# Shaping a nanobody against a nucleotidyltransferase

The target is a nucleotidyltransferase from Methanomicrobiales, possibly just one domain, and the binder is a 115-residue nanobody. All structures and binding effects here come from computer modelling rather than measurement.

Target: MVGPRTVQEHKRRLESELQVFVDHWSRDPSIKKIILFGSVARGDVHRSSDLDLIIIQETDKKFLSRLEPFYRDARIAMDILVYTPEEFAAMMEGVFLKNALRDGVVIYEAGTGKRRKQMAETSGA

Starting nanobody: EVQLVESGGGLVQAGESLRLSCAASGSDGGFGYTGWYRQPPGKQREGVAAIFISGITQYAESVKGRFAISKANAKNTVYLQMNSLRPEDTAVYYCKVRQGSRSYWGQGTQVTVSS

Modelled complex:
């Protein structure tokens, strides 16, 4: 048994940090959508897994300036990609985004009044 | 503590290329994204390119198609290949790494592109 004690401990940590992240950022009206992708979205959590998120945000900020607030609050390894709605629509033609979105899970979407807690659903009680 | 050393800057003619390097030391290897920023004379620092843990890259529109960011994890080094340089690319270029909630910046390397 090499490395972290259990995958389940890591999965619980990732789920907890994701919940905190979504609770915080869903309050910002500029945030239109949060998409979980990568190994966590597929359910293939390993001890080295990180959170991979795509955020759709209405913003005039340039691409790197828009990253800083999201990373400032990060407490675990995360990849946080930020696109405007227009950029996201244009990037849907890219091979990478198509592959990432195939297994991606929308965990928050503005205007529906609902949050999607896909990871919490699997660990329910 | 993380220390970053940028290198590869210099004076070149428009249309030429440069490759910048950002070597990290003192790191335990837990970085988030690594970014290249630049500060043109008399202007605000602006983001140029980023590479994420996953290897995904993003670019400012003004450099897309001309610049390429990459990393060599075994060397703790991030590169910025700058092709088809223009006078407006003249700036001090900085690398930045994010480790947890903390950001670390290099001291900068000057890139000057003459017409």
């Amino acid at each position: 048994m090499v490395g972290p004690r259990t995958v389940q401990e890591h999965k619980r940590r990732l789920e907890s940090e994701l919940q905190v992240f979504v609770d915080h950022w869903s309050r910002d009206p500029s945030i239109k959508k949060i998409i979980l992708f990568g190994s966590v979205a597929r359910g293939d959590v390993h001890r080295s897994s990180d959170l991979d998120l795509i955020i759709i945000q209405e913003t005039d900020k340039k691409f790197l300036s828009r990253l800083e607030p999201f990373y400032r609050d990060a407490r675990i390894a995360m990849d946080i990609l930020v696109y405007t709605p227009e950029e996201f629509a244009a990037m849907m033609e890219g091979v990478f985004l198509k592959n990432a979105l195939r297994d991606g899970v929308v965990i928050y979407e503005a205007g529906t009044g609902k949050r999607r807690k896909q990871m919490a659903e699997t660990s329910g009680a | 503590e993380v220390q970053l050393v940028e290198s590869g800057g210099g004076l070149v003619q428009a249309g030429e290329s440069l490759r910048l390097s950002c070597a990290a030391s003192g790191s335990d290897g837990g970085f988030g994204y690594t970014g290249w920023y630049r500060q043109p004379p008399g202007k605000q620092r602006e983001g140029v390119a980023a590479i994420f843990i996953s290897g995904i890259t993003q670019y400012a529109e003004s450099v897309k198609g001309r610049f390429a960011i990459s990393k060599a994890n075994a060397k703790n080094t991030v590169y910025l290949q700058m092709n088809s340089l223009r006078p407006e690319d003249t700036a001090v270029y900085y690398c930045k790494v994010r480790q947890g909630s903390r950001s670390y910046w290099g001291q900068g390397t000057q890139v000057t592109v003459s017409s």

Numbering is sequential along each chain. The binder's Tyr33 (CDR1) rests on the target's Leu64, Leu67 and Tyr71. In CDR2, Phe52, Ile56 and Gln58 cover a hydrophobic surface around target Leu81, while Ile53 and Ser54 hydrogen-bond to target Asp79. Lys96 and Arg98 (CDR3) form salt bridges with target Glu68.

Each trial mutates the working design, the best so far, and is compared with it.

## Trial 1

Problem: What does S54M do in CDR2?

Solution: The modelled interaction gets weaker. Methionine reaches target Phe37 and keeps the backbone hydrogen bond to target Asp79, but loses serine's side-chain bond, which apparently matters more.

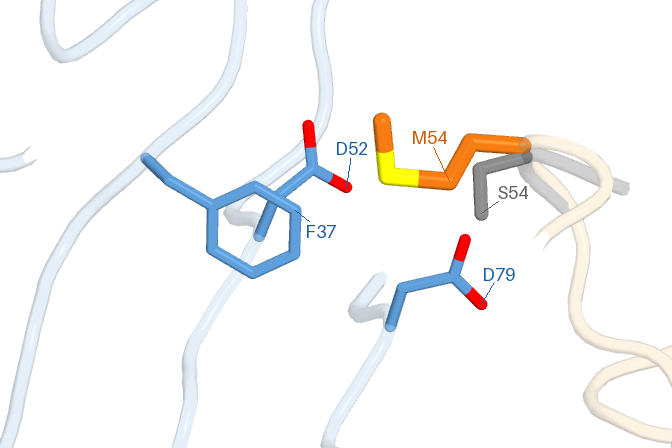
S54M near target Phe37 and Asp79, with the old side chain gray, the new one orange and target residues blue. The close-ups each come from a single predicted structure, whose polar contacts are dashed; the text counts only contacts that most of the models share.

## Trial 2

Problem: How does A50L fare in CDR2?

Solution: It ranks better and joins the working design. Alanine only grazes target Phe63 and Leu64, whereas leucine packs against both, probably filling a hydrophobic gap.

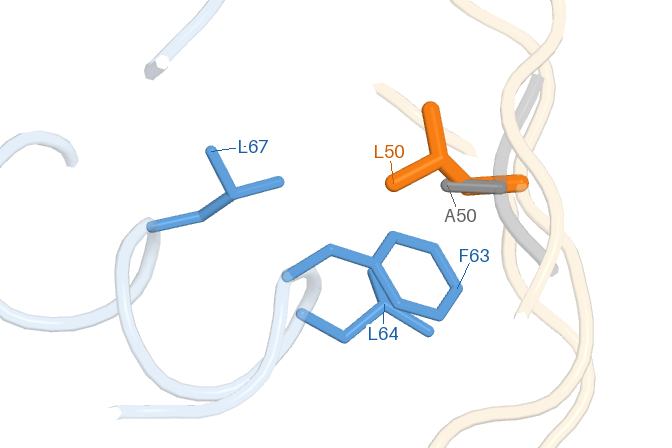
A50L beside target Phe63, Leu64 and Leu67.

## Trial 3

Problem: What follows from I56F and Y59S in CDR2, with S101D in CDR3?

Solution: The design ranks far worse. Phe56 keeps isoleucine's partners and position 59 stays peripheral, but Asp101 loses serine's packing on target Asp73 and backbone bond to Ala74. Charge repulsion may contribute, though no mutation is isolated.

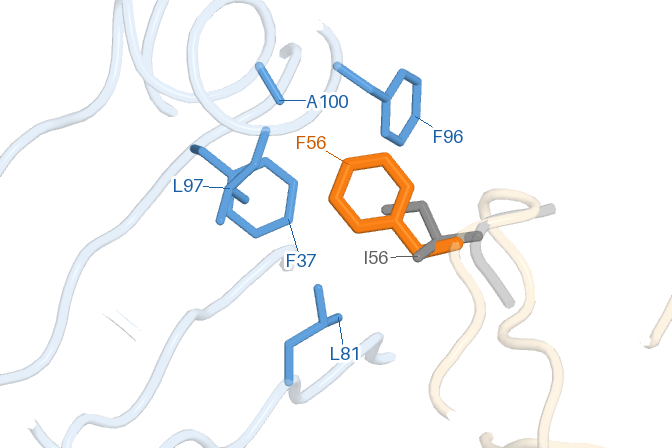
I56F among target Phe37, Leu81 and Phe96.

## Trial 4

Problem: What about Y33L (CDR1), I53T (CDR2), G100R and S103I (both CDR3)?

Solution: The modelled interaction gets much weaker, and no reliable pose emerges. Tyr33 has the most contacts to lose, including a hydrogen bond to target Glu68, but any of the four could be responsible.

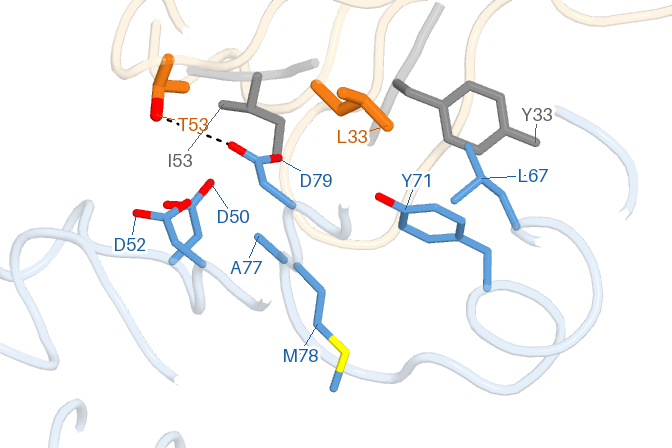
Y33L and I53T near target Leu67, Tyr71 and Asp79.

## Trial 5

Problem: How do L50A, F52M and I53R in CDR2 combine with R102S in CDR3?

Solution: They rank worse. The pose shifts, with Arg53 forming salt bridges to target Asp50 and Asp52. Meanwhile, position 50 loses its close packing, Met52 leaves target Leu67, and binder Tyr33 leaves target Glu68 and Tyr71. These losses may outweigh the new bridges.

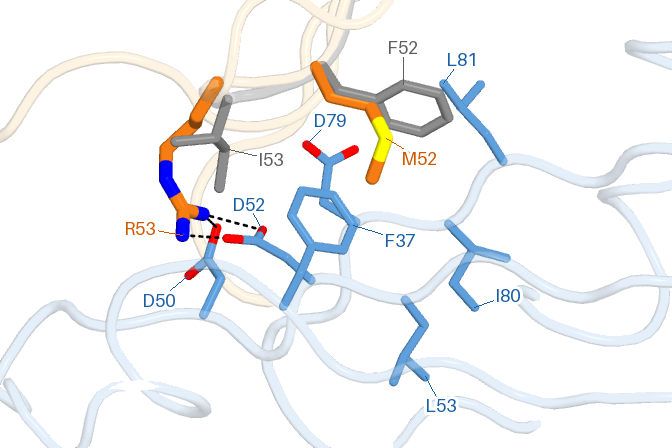
F52M and I53R near target Asp50, Asp52 and Leu81, with the old binder laid onto the new pose.

## Trial 6

Problem: What does I56R do in CDR2?

Solution: The modelled interaction weakens. Arginine keeps isoleucine's hydrophobic partners and adds salt bridges to target Asp52 and Asp79. However, binder Ile53 loses its packing and its backbone bond to Asp79, a possible cost of accommodating it.

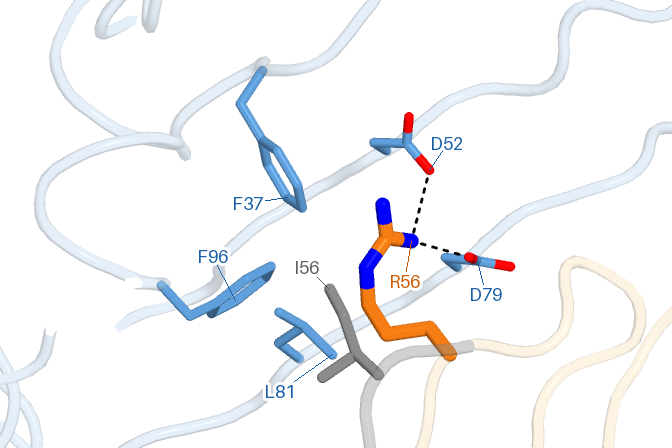
I56R beside target Phe37, Asp52 and Asp79.

## Trial 7

Problem: How does L50Y fare in CDR2?

Solution: It ranks far worse, with no dependable pose. Leucine fits against target Phe63 and Leu64, and tyrosine is probably too bulky or too polar for that space.

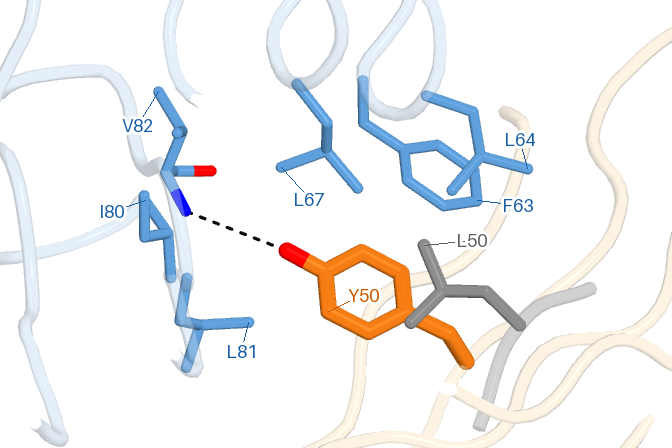
L50Y near target Phe63, Leu64 and Leu67.

## Trial 8

Problem: What is the effect of S101Y in CDR3?

Solution: The design ranks worse. Tyrosine lies against target Arg72 and Arg75 but gives up serine's Asp73 contact and backbone bond to Ala74. A small residue may let the backbones approach more closely.

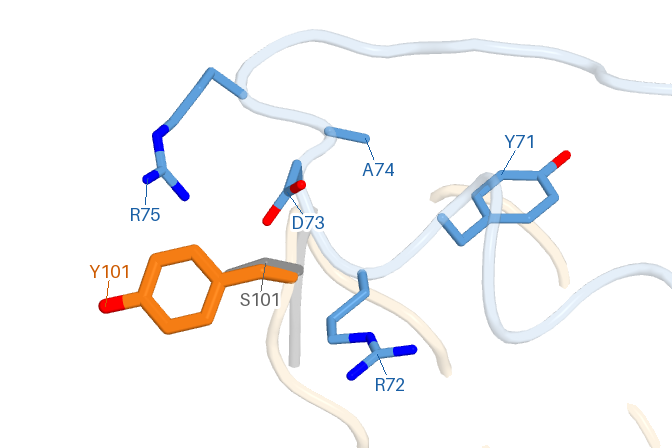
S101Y beside target Arg72, Ala74 and Arg75.

## Trial 9

Problem: What comes of G32Q (CDR1), I56R (CDR2), R98Q and S101G (both CDR3)?

Solution: The modelled interaction gets stronger, and all four enter the working design. Where glycine makes little contact, Gln32 packs on target Tyr71 and Ala77 and hydrogen-bonds to the backbone of Ile76 and Met78. Arg56 again bridges target Asp52 and Asp79, and Gly101 bonds backbone to backbone with Tyr71. Gln98 gives up the salt bridge to target Glu68, which binder Ser103 now hydrogen-bonds. Since I56R alone ranks worse, the gain seems to depend on its companions.

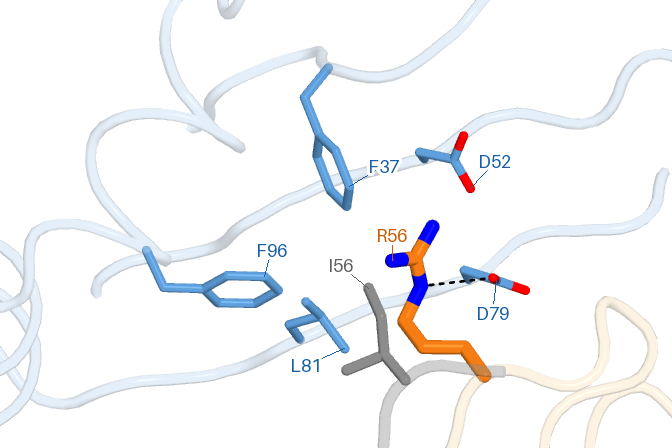
I56R near target Asp52, Asp79 and Leu81.

## Trial 10

Problem: What happens with F52I, S54T and R56S in CDR2, plus G101A in CDR3?

Solution: The design ranks far worse and has no trustworthy pose. All three CDR2 residues being replaced contact target Asp79, and serine cannot supply arginine's salt bridges. Disturbing that cluster is a plausible cause, though Ala101 may contribute.

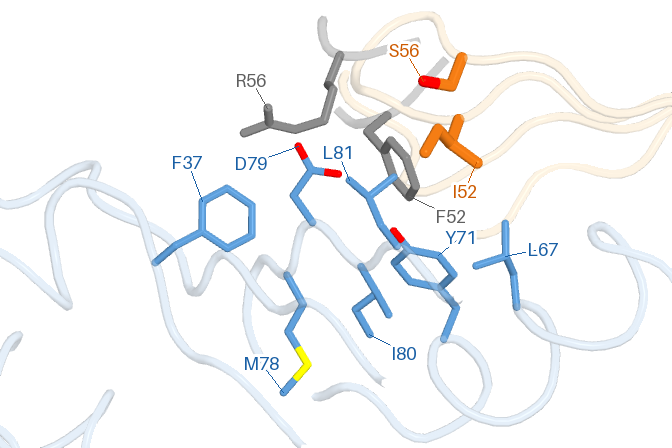
F52I and R56S near target Leu67, Asp79 and Leu81.

## Trial 11

Problem: How does I53R fare alone in CDR2?

Solution: The ranking is essentially unchanged, so the working design stands. Isoleucine now only brushes target Ala77 and Asp79. Arginine packs on Ala77 but forms none of its trial 5 salt bridges.

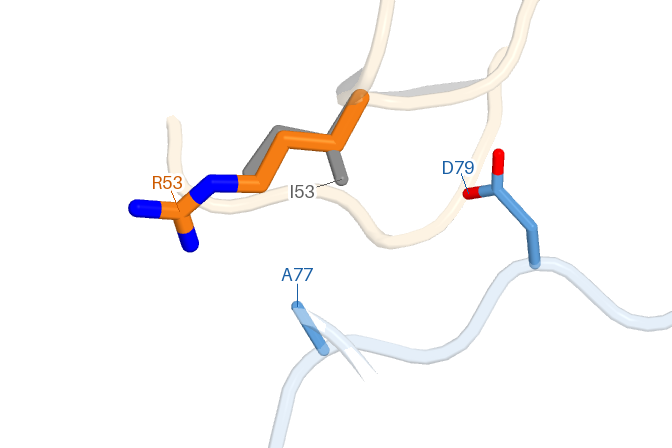
I53R beside target Ala77 and Asp79.

## Trial 12

Problem: What do Q32S (CDR1), F52Y (CDR2) and G100L (CDR3) do together?

Solution: They weaken the modelled interaction. Tyr52 adds a hydrogen bond to target Ile80's backbone, and Leu100 gains packing on target Ala74, Arg75 and Ile76. The shorter Ser32 loses glutamine's bonds to the target backbone, which may cost more.

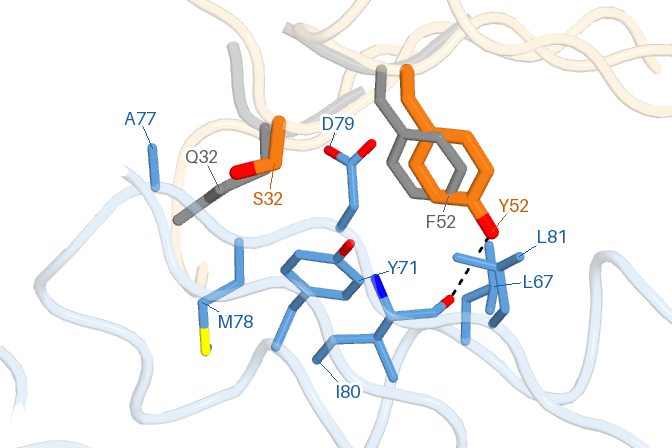
F52Y and Q32S near target Tyr71, Met78 and Ile80.

## Trial 13

Problem: What does R56H do in CDR2?

Solution: It ranks far worse. Histidine touches target Phe96 but loses the packing on Phe37 and Leu81 and the salt bridges to Asp52 and Asp79. Shorter and mostly neutral, it seems a poor match for this acidic pair.

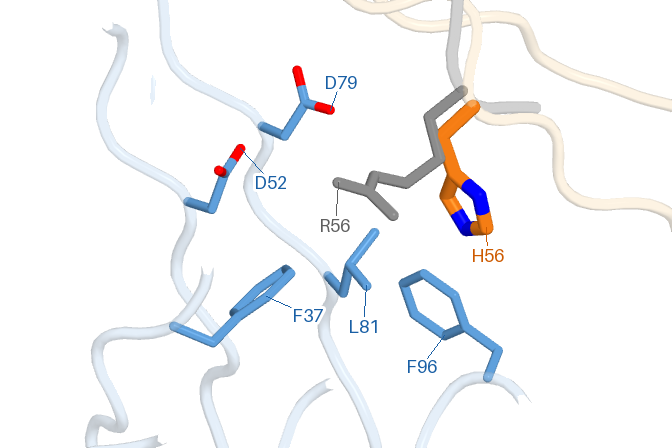
R56H near target Asp52, Asp79 and Phe96.

## Trial 14

Problem: How does G30P fare in CDR1?

Solution: The modelled interaction stays about level, and the working design is unchanged. Neither glycine nor proline makes lasting contact with the target.

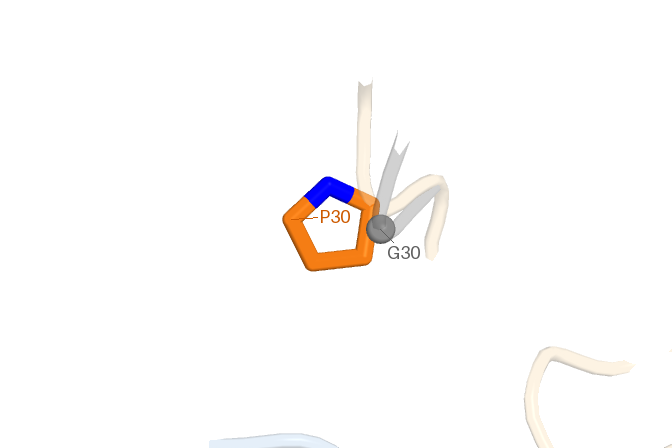
G30P, with no target residue close enough to draw.

## Trial 15

Problem: What follows from K96Y in CDR3?

Solution: The design ranks worse. Lysine's salt bridge to target Glu68 gives way to a glancing contact, suggesting that positive charge matters here.

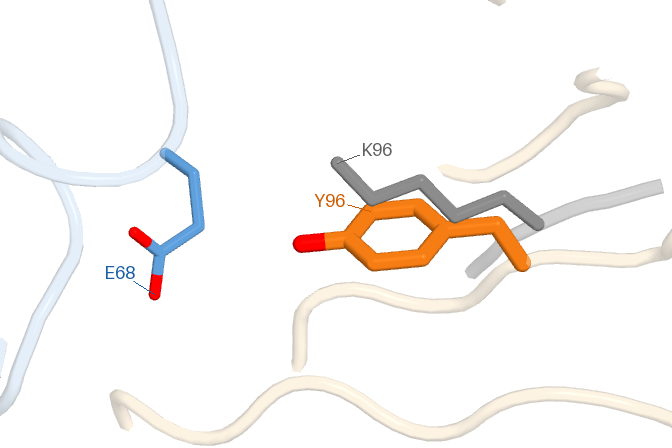
K96Y beside target Glu68.

## Trial 16

Problem: What about Y33F (CDR1), Y59G (CDR2) and S103N (CDR3)?

Solution: The modelled interaction becomes much weaker. Phe33 keeps target Tyr71 but loses Leu67, and Asn103 loses serine's hydrogen bond to target Glu68. Glycine at the peripheral position 59 might also loosen the fold, so the cause remains uncertain.

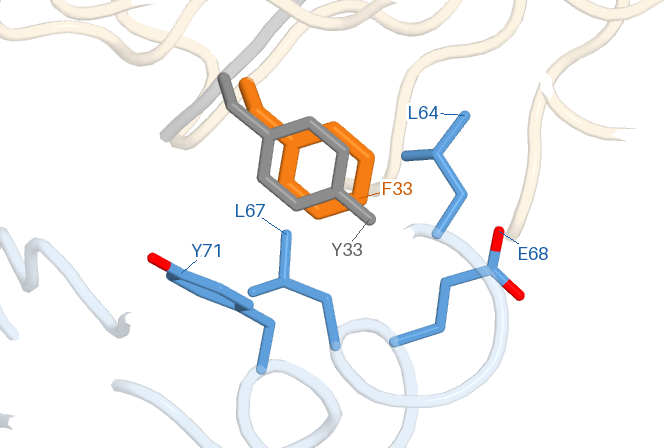
Y33F near target Leu67, Glu68 and Tyr71.

## Trial 17

Problem: How does G30P in CDR1 combine with I53R and Q58L in CDR2?

Solution: The combination ranks better and becomes the working design. Pro30 stays clear of the target, and Arg53 rests on target Ala77. Leu58 keeps glutamine's contacts with target Phe63 and Leu81 and adds Leu64. The other two mutations are neutral alone, so this hydrophobic packing is the likeliest cause, though Q58L is never tested separately.

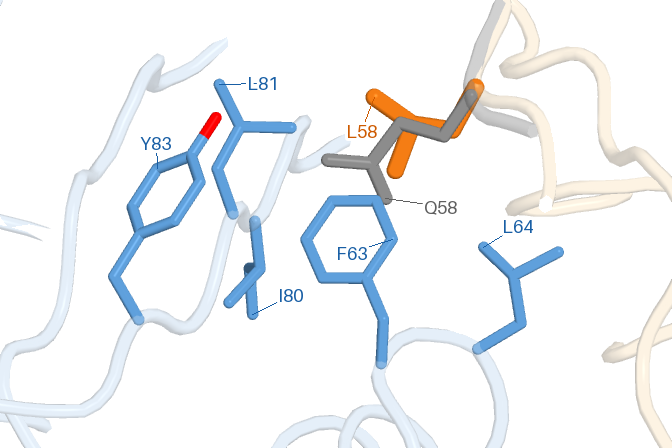
Q58L among target Phe63, Leu64 and Leu81.

## Trial 18

Problem: What comes of L50A and R53L in CDR2, with Q98R and G101S in CDR3?

Solution: The design ranks far worse, and its pose is uncertain. Alanine probably gives up leucine's packing on target Leu64 and Leu67, and the CDR3 mutations could disturb contacts with target Tyr71. Their separate effects are unknown.

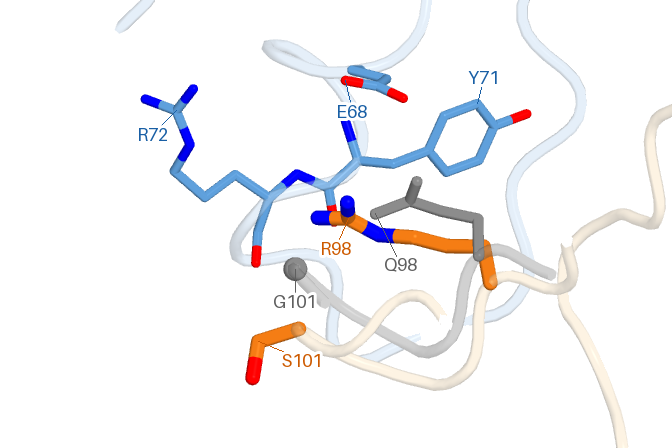
Q98R and G101S near target Glu68, Tyr71 and Arg72.

## What this target wants

The best design is that of trial 17, carrying G30P, G32Q, A50L, I53R, I56R, Q58L, R98Q and S101G. It ranks far better than the start, with a confidently predicted interface.

Final nanobody: EVQLVESGGGLVQAGESLRLSCAASGSDGPFQYTGWYRQPPGKQREGVALIFRSGRTLYAESVKGRFAISKANAKNTVYLQMNSLRPEDTAVYYCKVQQGGRSYWGQGTQVTVSS

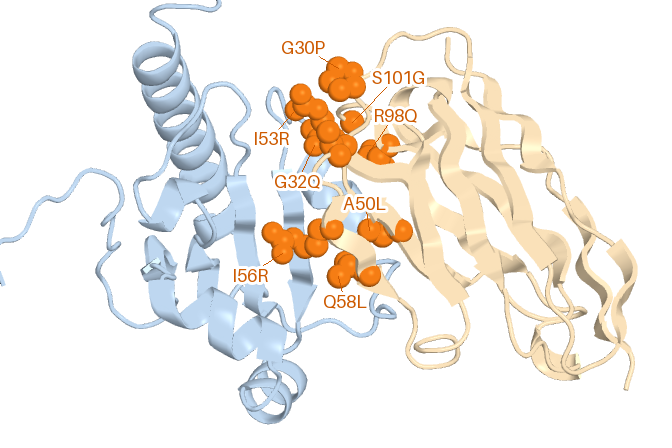
The final complex, with the target pale blue, the binder pale orange and side chains that differ from the start as orange spheres.

The predictions favor a hydrophobic center, with binder Leu50, Phe52 and Leu58 covering target Phe63, Leu64, Leu67 and Leu81, and binder Tyr33 against Leu67 and Tyr71. Around it, they favor partners for the target's acids: Lys96 and Ser103 for Glu68, Ser54 for Asp79 and, given the accompanying mutations, Arg56 for Asp52 and Asp79. Binder Gln32 and Gly101 hydrogen-bond to the target's backbone, although their support comes from combined mutations. Positions 30 and 53 tolerate proline and arginine, respectively.

The predictions argue against tyrosine at binder positions 50, 96 and 101, methionine at 54, and replacing Arg56 with histidine. They favor moderately sized hydrophobic side chains where there is room, with the surrounding hydrogen bonds and salt bridges kept intact.